The target is a DinB family protein from Bacillaceae.

Target sequence: MNKNFLNYHFWATNKVLDHLGTLPEGILSKEIPNVFPSILKTLEHLYAVESMWIQRIQGNNLSAFPEITFQNIPQAREAFSEVHSQYLAASNTEDNKLIYYQNTKGQMFCSQLWDIFIHIVNHGTYHRGNITSMLRQLGEKGISTDFIIYLRESHDKGI

Starting binder sequence: MRRVRLEDLSDEQVLFYFLALQYYANHGEPASPEAAEILGNLAAWSPEELEAFFERLSRIFRR

Computed backbone of the complex, before any changes:
């Protein structure tokens, strides 16, 4: 399994959080037209989906979609760091095992472990785009998260 | 008029969705009118439909 795609996503998420941490909190909660009504709500959704999937990977069935409210960027960073550590631990295997889980309606599904990793990466890419779109609507700078930038930074740090 | 359903897309079209997402993530806007339509489809899908799209994309990457 190629961990670079997963590590890229975590790096890109941290780049977003770094930038958002430089902005006034009022900007983060400002309601504007988009898939979710604010940057903060988009972050909360992103975290909730990642939290749901790591619970499924660990064998825990959720009866409801996780609810989370972030008070500030440092809290969000701590939450993402914890869940990303769990993904990295789960990725430390050569076994692309089947993960069995239930949706909130109790229907049973299964997915290959590495397909779940690709899933959360692409889901994160979509919402990173939504956050960047909201930043542009608010007159703020976007965030550079090109994969080649990640590769250059990882090479420089020996990752 | 029918909205676009995931099962109506070829694998090539789904891969184009992936490329559109990469540009969108970095620029916050679509690269083209075709990419804008794709983002509109994603935004119109239910959470369950979006999950199915990402699962299909994962399976395409495996091939």
């Amino acid at each position: 399994m190629n961990k670079n795609f997963l590590n890229y996503h975590f790096w890109a998420t941290n780049k977003v959080l770094d930038h958002l941490g430089t902005l006034p909190e009022g900007i983060l909660s400002k309601e504007i037209p988009n898939v979710f009504p604010s940057i903060l709500k988009t972050l909360e959704h992103l975290y909730a989906v990642e939290s749901m999937w790591i619970q499924r990977i660990q064998g825990n069935n959720l009866s409801a979609f996780p609810e989370i409210t972030f008070q500030n960027i440092p809290q969000a960073r701590e939450a993402f760091s914890e869940v990303h550590s769990q993904y990295l631990a789960a990725s430390n295997t050569e076994d692309n095992k089947l993960i069995y889980y239930q949706n909130t309606k109790g229907q049973m599904f299964c997915s290959q472990l590495w397909d779940i990793f690709i899933h959360i990466v692409n889901h994160g890419t979509y919402h990173r785009g939504n956050i960047t779109s909201m930043l542009r609507q608010l007159g703020e700078k976007g965030i550079s998260t090109d994969f080649i930038i990640y590769l250059r930074e990882s090479h420089d740090k020996g990752i | 008029m029918r909205r676009v359903r995931l099962e109506d897309l070829s694998d090539e079209q789904v891969l184009f969705y992936f490329l559109a997402l990469q540009y969108y993530a970095n620029h916050g806007e679509p690269a083209s009118p075709e990419a804008a339509e794709i983002l509109g489809n994603l935004a119109a899908w239910s959470p369950e439909e979006l999950e199915a799209f990402f699962e299909r994309l994962s399976r395409i990457f495996r091939r």

All structures and binding outcomes here are computed predictions, and none comes from an experiment.

## Position 26

Problem: What does arginine in place of Asn26 do to the starting binder?

Solution: It is predicted to impair binding and is dropped. Asn26, in the binder's first helix, hydrogen-bonds to target Thr145 and Asp146, whereas the variant cannot be placed reliably. Arginine may be too long for this spot, despite the nearby negative charge.

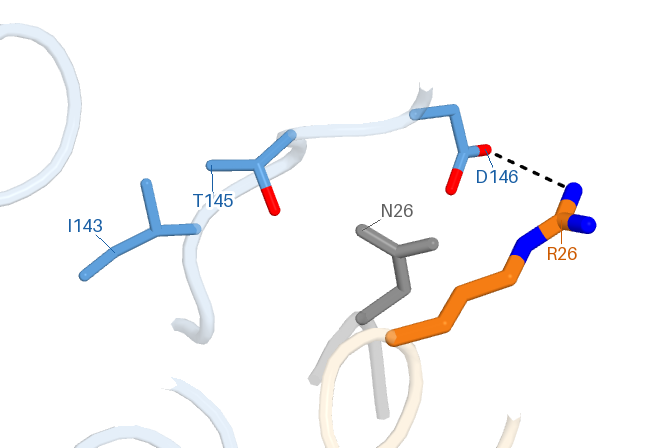
Arginine (orange) in place of Asn26 (gray), with target Ile143, Thr145 and Asp146 in blue. Dashes in these pictures mark polar contacts in a single prediction; the description keeps to bonds found in a majority of the models.

## Position 62

Problem: What about glutamate in place of Arg62, in the binder's third helix?

Solution: This is predicted to impair binding greatly, so arginine stays. Arg62 makes a salt bridge with target Asp115 and a hydrogen bond to target Gln112. The variant's position is uncertain, but the edit plausibly turns attraction to Asp115 into repulsion.

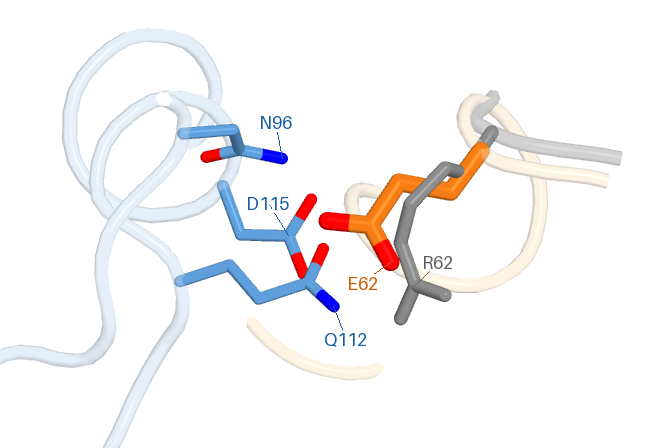
Glutamate in place of Arg62, overlaid on the earlier pose beside target Gln112 and Asp115.

## Position 51

Problem: How does serine in place of Glu51, in the same binder helix, fare?

Solution: Predicted binding is severely impaired, and the edit is discarded. Glu51 rests against target His119, while the serine variant finds no dependable pose. Serine may be too short to reach that surface.

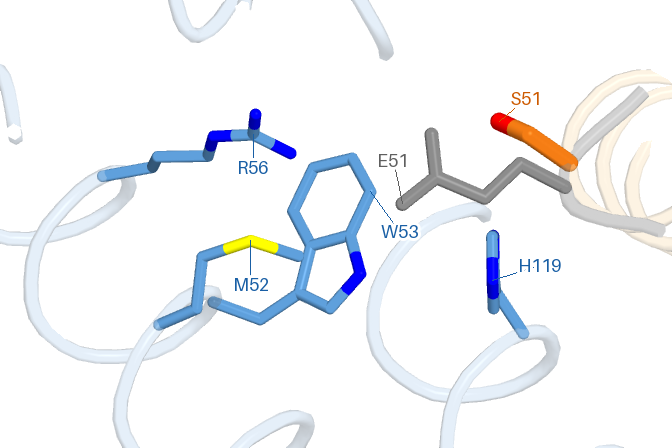
Serine in place of Glu51, overlaid on the earlier pose near target Trp53, Arg56 and His119.

## Position 24

Problem: What follows from serine in place of Tyr24, in the binder's first helix?

Solution: It is predicted to impair binding sharply, so tyrosine remains. Tyr24 lies across target Tyr126, Gly129, Asn130 and Ser133 and hydrogen-bonds to Asn130. The variant has no clear docking position. Serine keeps a hydroxyl but presumably cannot replace the ring's reach and breadth.

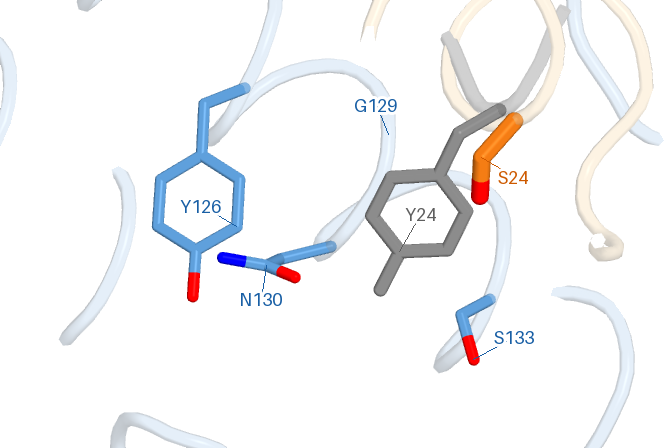
Serine in place of Tyr24, overlaid on the earlier pose with target Tyr126, Gly129, Asn130 and Ser133.

## Position 21

Problem: One turn back along that helix, what does glutamate in place of Leu21 do?

Solution: Modelled binding is greatly impaired, and the edit is rejected. Leu21 sits against target Tyr126, and no trustworthy complex emerges with glutamate. Burying a charge against that aromatic ring is probably costly.

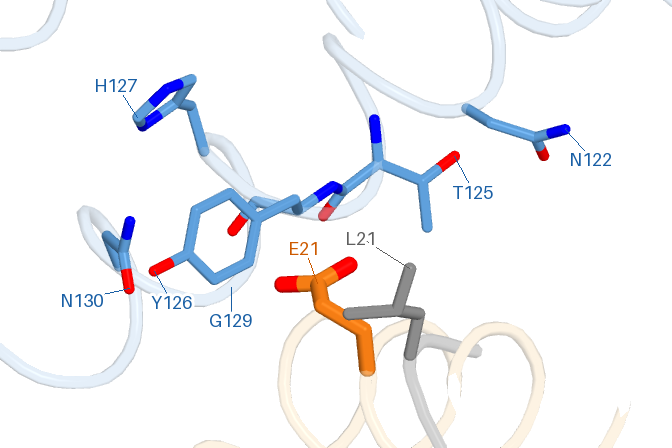
Glutamate in place of Leu21, overlaid on the earlier pose near target Thr125 and Tyr126.

## Position 55

Problem: What happens with leucine in place of Glu55, in the binder's third helix?

Solution: It is predicted to improve binding greatly, and this variant becomes the current lead. Glutamate's hydrogen bond to target Tyr101 gives way to leucine packing against target His119. Nonpolar contact seems to suit this site, even though binder Phe61 loses touch with target Phe5 and binder Arg62 loses its hydrogen bond to target Gln112.

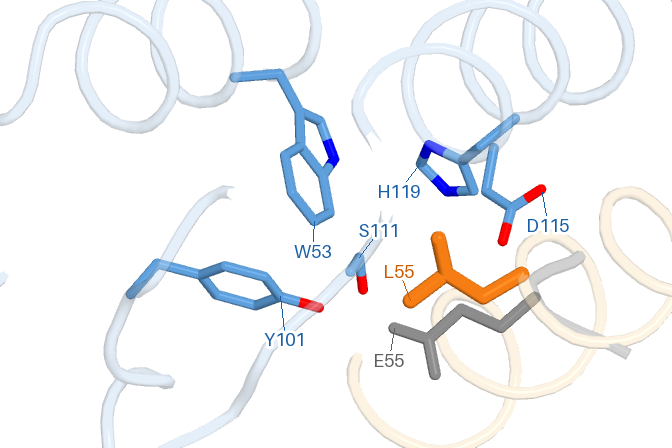
Leucine in place of Glu55, with target Tyr101, Asp115 and His119.

## Positions 29 and 51

Problem: How does the current lead respond to proline in place of Glu29, in a loop, together with aspartate in place of Glu51?

Solution: The pair is predicted to impair binding heavily and is dropped. In the lead, Glu29 forms a salt bridge with target Arg136, while Glu51 now pairs with target Arg56 and touches target Trp53. The variant cannot be positioned with confidence. Proline may distort the loop, or aspartate may lack reach, but their effects cannot be separated.

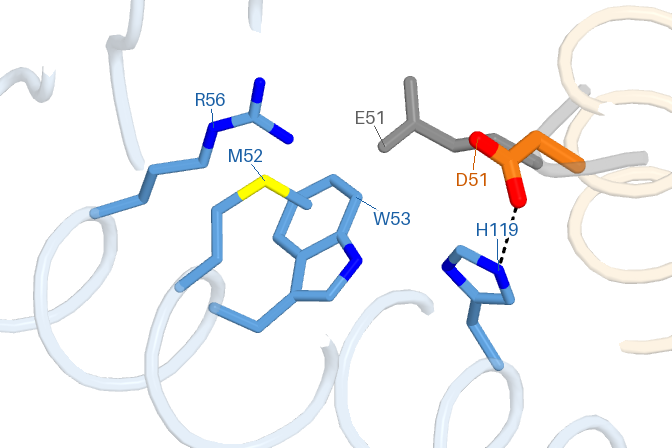
Aspartate in place of Glu51, with target Trp53, Arg56 and His119.

## Position 48

Problem: What comes of aspartate in place of Glu48, in the binder's third helix?

Solution: Predicted binding is essentially unchanged, and the current lead stands. Glu48 has no consistent partner here, and aspartate only grazes target Asn103 and Lys105. Shortening a peripheral side chain while keeping its charge seems to matter little.

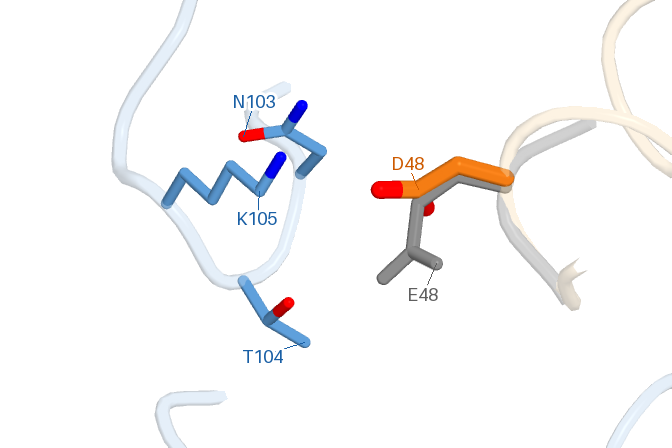
Aspartate in place of Glu48, near target Asn103, Thr104 and Lys105.

## Positions 47 and 58

Problem: What if that helix takes both glutamine in place of Pro47 and alanine in place of Ser58?

Solution: Together they are predicted to improve binding, and both join the current lead. Pro47 has no lasting contact, whereas glutamine hydrogen-bonds to target His45. Alanine gives up serine's hydrogen bonds to the target backbone at Asp115 and His119 but still nestles against Asp115 and Ile118. The gain could reflect the new contact, better helix formation, or both.

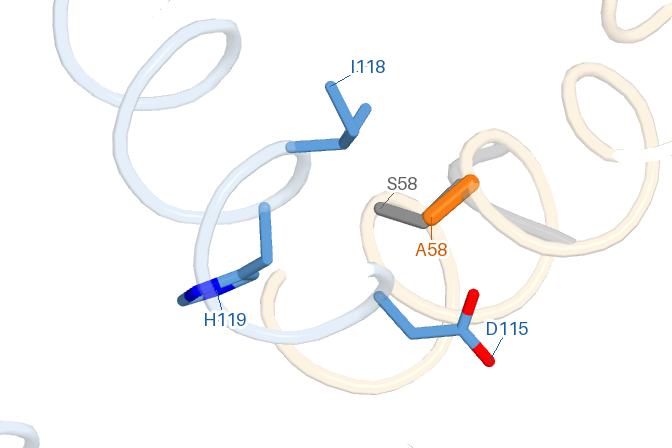
Alanine in place of Ser58, with target Asp115, Ile118 and His119.

## Position 21 again

Problem: What is the effect of isoleucine in place of Leu21 on the binder?

Solution: Computed binding improves, and the edit is carried forward. Isoleucine keeps leucine's contact with target Tyr126 and adds target Thr125. Branching closer to the backbone may let an equally nonpolar side chain fit this patch more snugly.

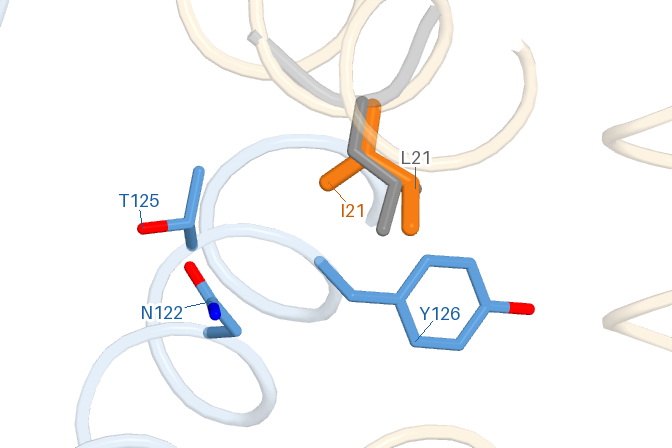
Isoleucine in place of Leu21, with target Asn122, Thr125 and Tyr126.

## Positions 18 and 54

Problem: How does the binder fare with leucine in place of Phe18, in its first helix, and tyrosine in place of Phe54, in its third?

Solution: This variant is predicted to impair binding greatly and is set aside. Phe18 presses against target Asn122, which leucine scarcely reaches. Tyr54 keeps target His119, Asn122 and His123 but loses Tyr126. Binder Leu50 also loses target Tyr126, and binder Glu51 takes over from Leu55 at target His119. Either the smaller leucine or the added hydroxyl could be unsettling the packing.

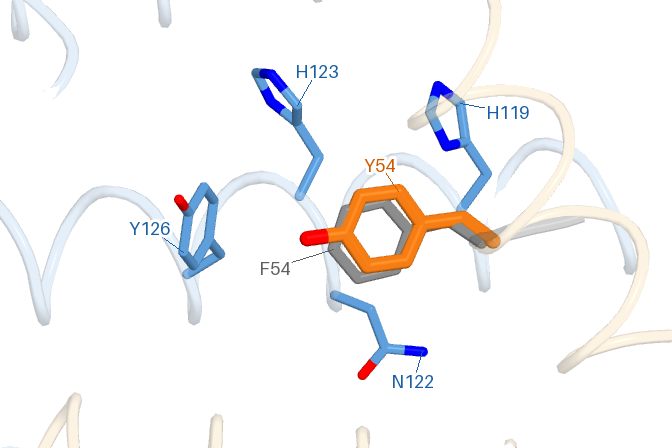
Tyrosine in place of Phe54, with target His119, Asn122, His123 and Tyr126.

## Position 26 again

Problem: What does leucine in place of Asn26 do to the current lead?

Solution: Expected binding stays about level, and asparagine is retained. Leucine still leans on target Asp146 but lacks the hydrogen bonds to the backbone of target Thr145 and Asp146. Those bonds appear replaceable, suggesting that arginine's trouble lies in its length or charge.

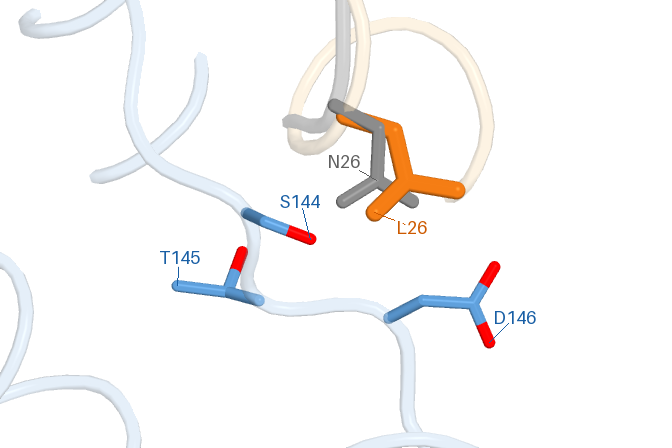
Leucine in place of Asn26, with target Ser144, Thr145 and Asp146.

## Positions 43 and 48

Problem: What about proline in place of Ala43, in the binder's second helix, with leucine in place of Glu48?

Solution: The combination is predicted to impair binding severely, so neither is kept. Ala43 merely brushes target Val35 and Tyr126, while proline settles against Val35. Leucine contacts target Asn103 and Lys105 but forfeits the salt bridge Glu48 now makes with Lys105. Farther away, binder Ala25, Asn26 and Gly28 lose hydrogen bonds to target Thr132, Thr145 and Ser133, respectively. The binder may have shifted, though neither edit can be singled out.

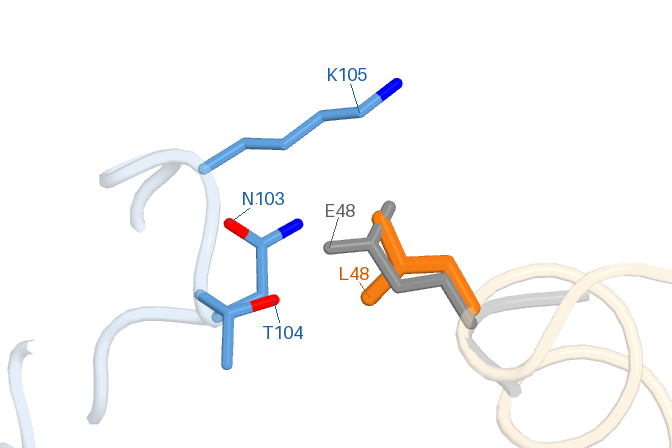
Leucine in place of Glu48, near target Asn103, Thr104 and Lys105.

## Position 28

Problem: In the loop after the binder's first helix, what does histidine in place of Gly28 do?

Solution: It is predicted to impair binding, and glycine stays. Histidine touches target Thr132, but glycine's backbone hydrogen bond to target Ser133 disappears. Binder Ala25 and Asn26 also lose their hydrogen bonds to the target, although binder Glu51 gains one to target Trp53. The bulky ring probably displaces a close-fitting turn.

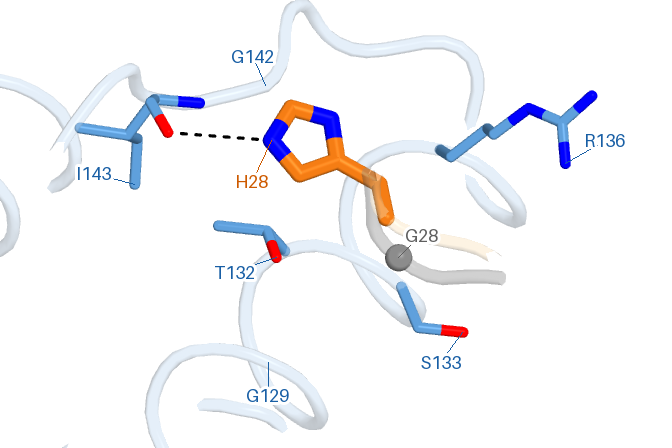
Histidine in place of Gly28, with target Thr132, Ser133 and Arg136.

## Positions 2 and 55

Problem: What results when the binder has glutamate in place of Arg2, near its N-terminus, and glutamate in place of Leu55?

Solution: Predicted binding is greatly impaired, and the current lead holds. Arg2 has no regular target partner, Leu55 lies against target Asp115 and His119, and the variant yields no reliable pose. Restoring an acid near Asp115 is the likelier cause, given the earlier single edit at 55, but the edit at position 2 may contribute.

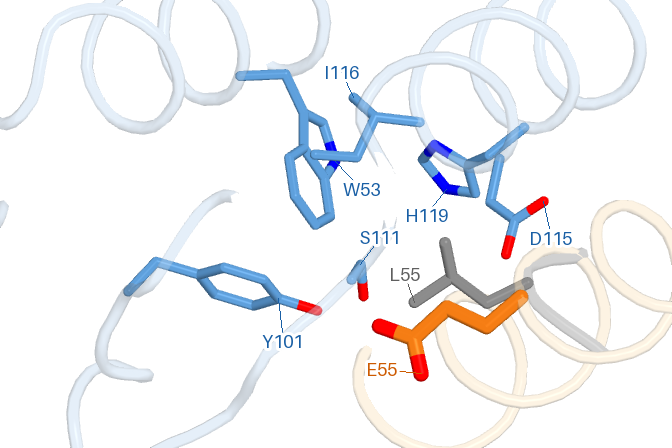
Glutamate in place of Leu55, overlaid on the earlier pose with target Tyr101, Asp115 and His119.

## Position 58

Problem: How does glycine in place of Ala58 affect the binder?

Solution: Modelled binding hardly moves, so alanine remains. Alanine's packing against target Asp115 and Ile118 gives way to a backbone hydrogen bond to target Trp114. Binder Leu55 gains contact with target Ile116, and the backbone of binder Arg59 hydrogen-bonds to target Asp115. These gains may offset the missing methyl group.

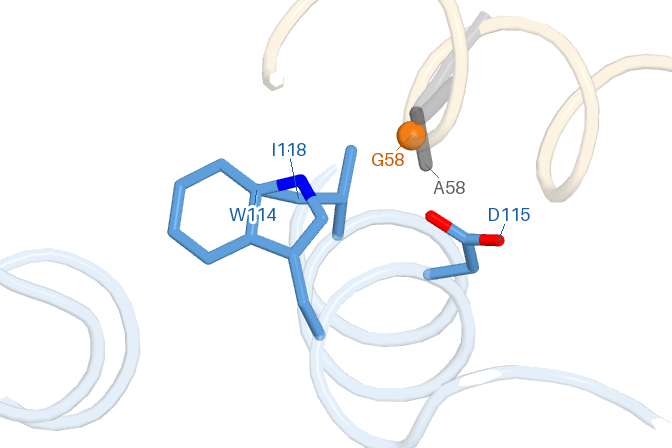
Glycine in place of Ala58, with target Trp114, Asp115 and Ile118.

## Position 29

Problem: What happens with valine in place of Glu29 in the binder's loop?

Solution: Binding is predicted to stay much the same, and the edit is not adopted. The salt bridge with target Arg136 dwindles to a glancing contact, and binder Asn26 loses its hydrogen bond to target Thr145. The bridge apparently adds little, as is common for exposed charge pairs.

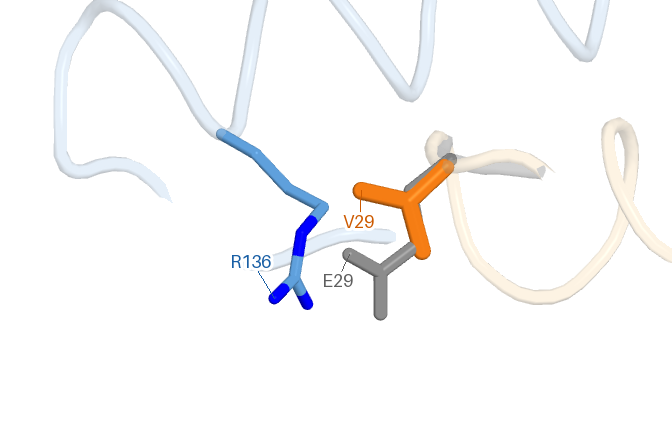
Valine in place of Glu29, beside target Arg136.

## Position 51 again

Problem: What does methionine in place of Glu51 do to the current lead?

Solution: It leaves predicted binding roughly unchanged, and glutamate stays. Methionine loses the salt bridge with target Arg56 but keeps contact with target Trp53 and adds His119. Taken with the serine result, this suggests that reach matters more than charge.

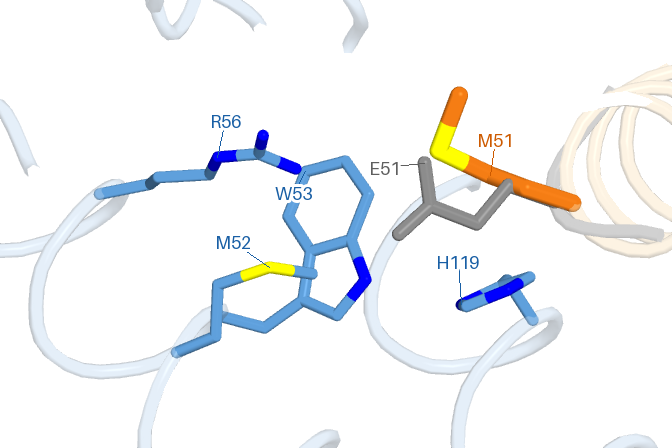
Methionine in place of Glu51, with target Trp53, Arg56 and His119.

## What the predictions favor

The best design overall carries isoleucine in place of Leu21, glutamine in place of Pro47, leucine in place of Glu55 and alanine in place of Ser58. Together these edits are predicted to improve binding greatly over the start, with a confidently modelled interface.

Its sequence: MRRVRLEDLSDEQVLFYFLAIQYYANHGEPASPEAAEILGNLAAWSQEELEAFFLRLARIFRR

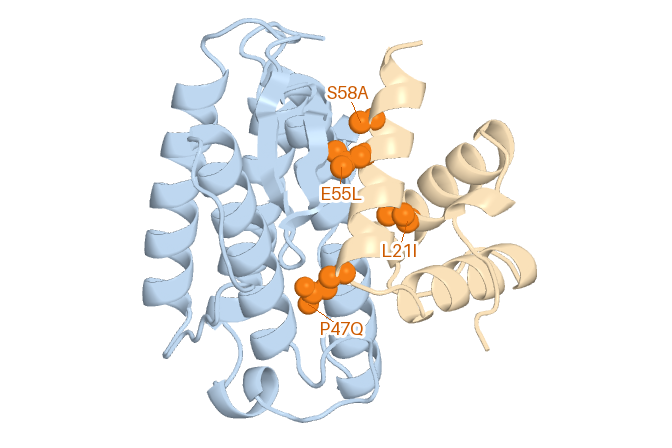
The whole final complex, with the target pale blue, the binder pale orange and side chains that differ from the start as orange spheres.

The predictions favor a binder whose first and third helices pack closely along the target's helical stretch from Trp114 to Arg136. On the binder, that means nonpolar side chains at 21 and 55, with isoleucine and leucine respectively the best tried, along with tyrosine at 24 and arginine at 62 opposite target Asp115. Position 51 seems to need a long side chain, and the turn at 28 favors glycine.

Paired edits give less specific support for phenylalanines at binder positions 18 and 54 and for glutamine at 47, which ends up against target His45 and Phe65. At binder position 58, alanine and glycine serve about equally, while the side-chain hydrogen bonds at 26 and the salt bridges at 29 and 51 appear replaceable.

The predictions disfavor glutamate at binder positions 21, 55 and 62, serine at 24 and 51, arginine at 26 and a bulky ring at 28. Prolines at 29 and 43 also warrant caution, although each is tried only alongside another edit.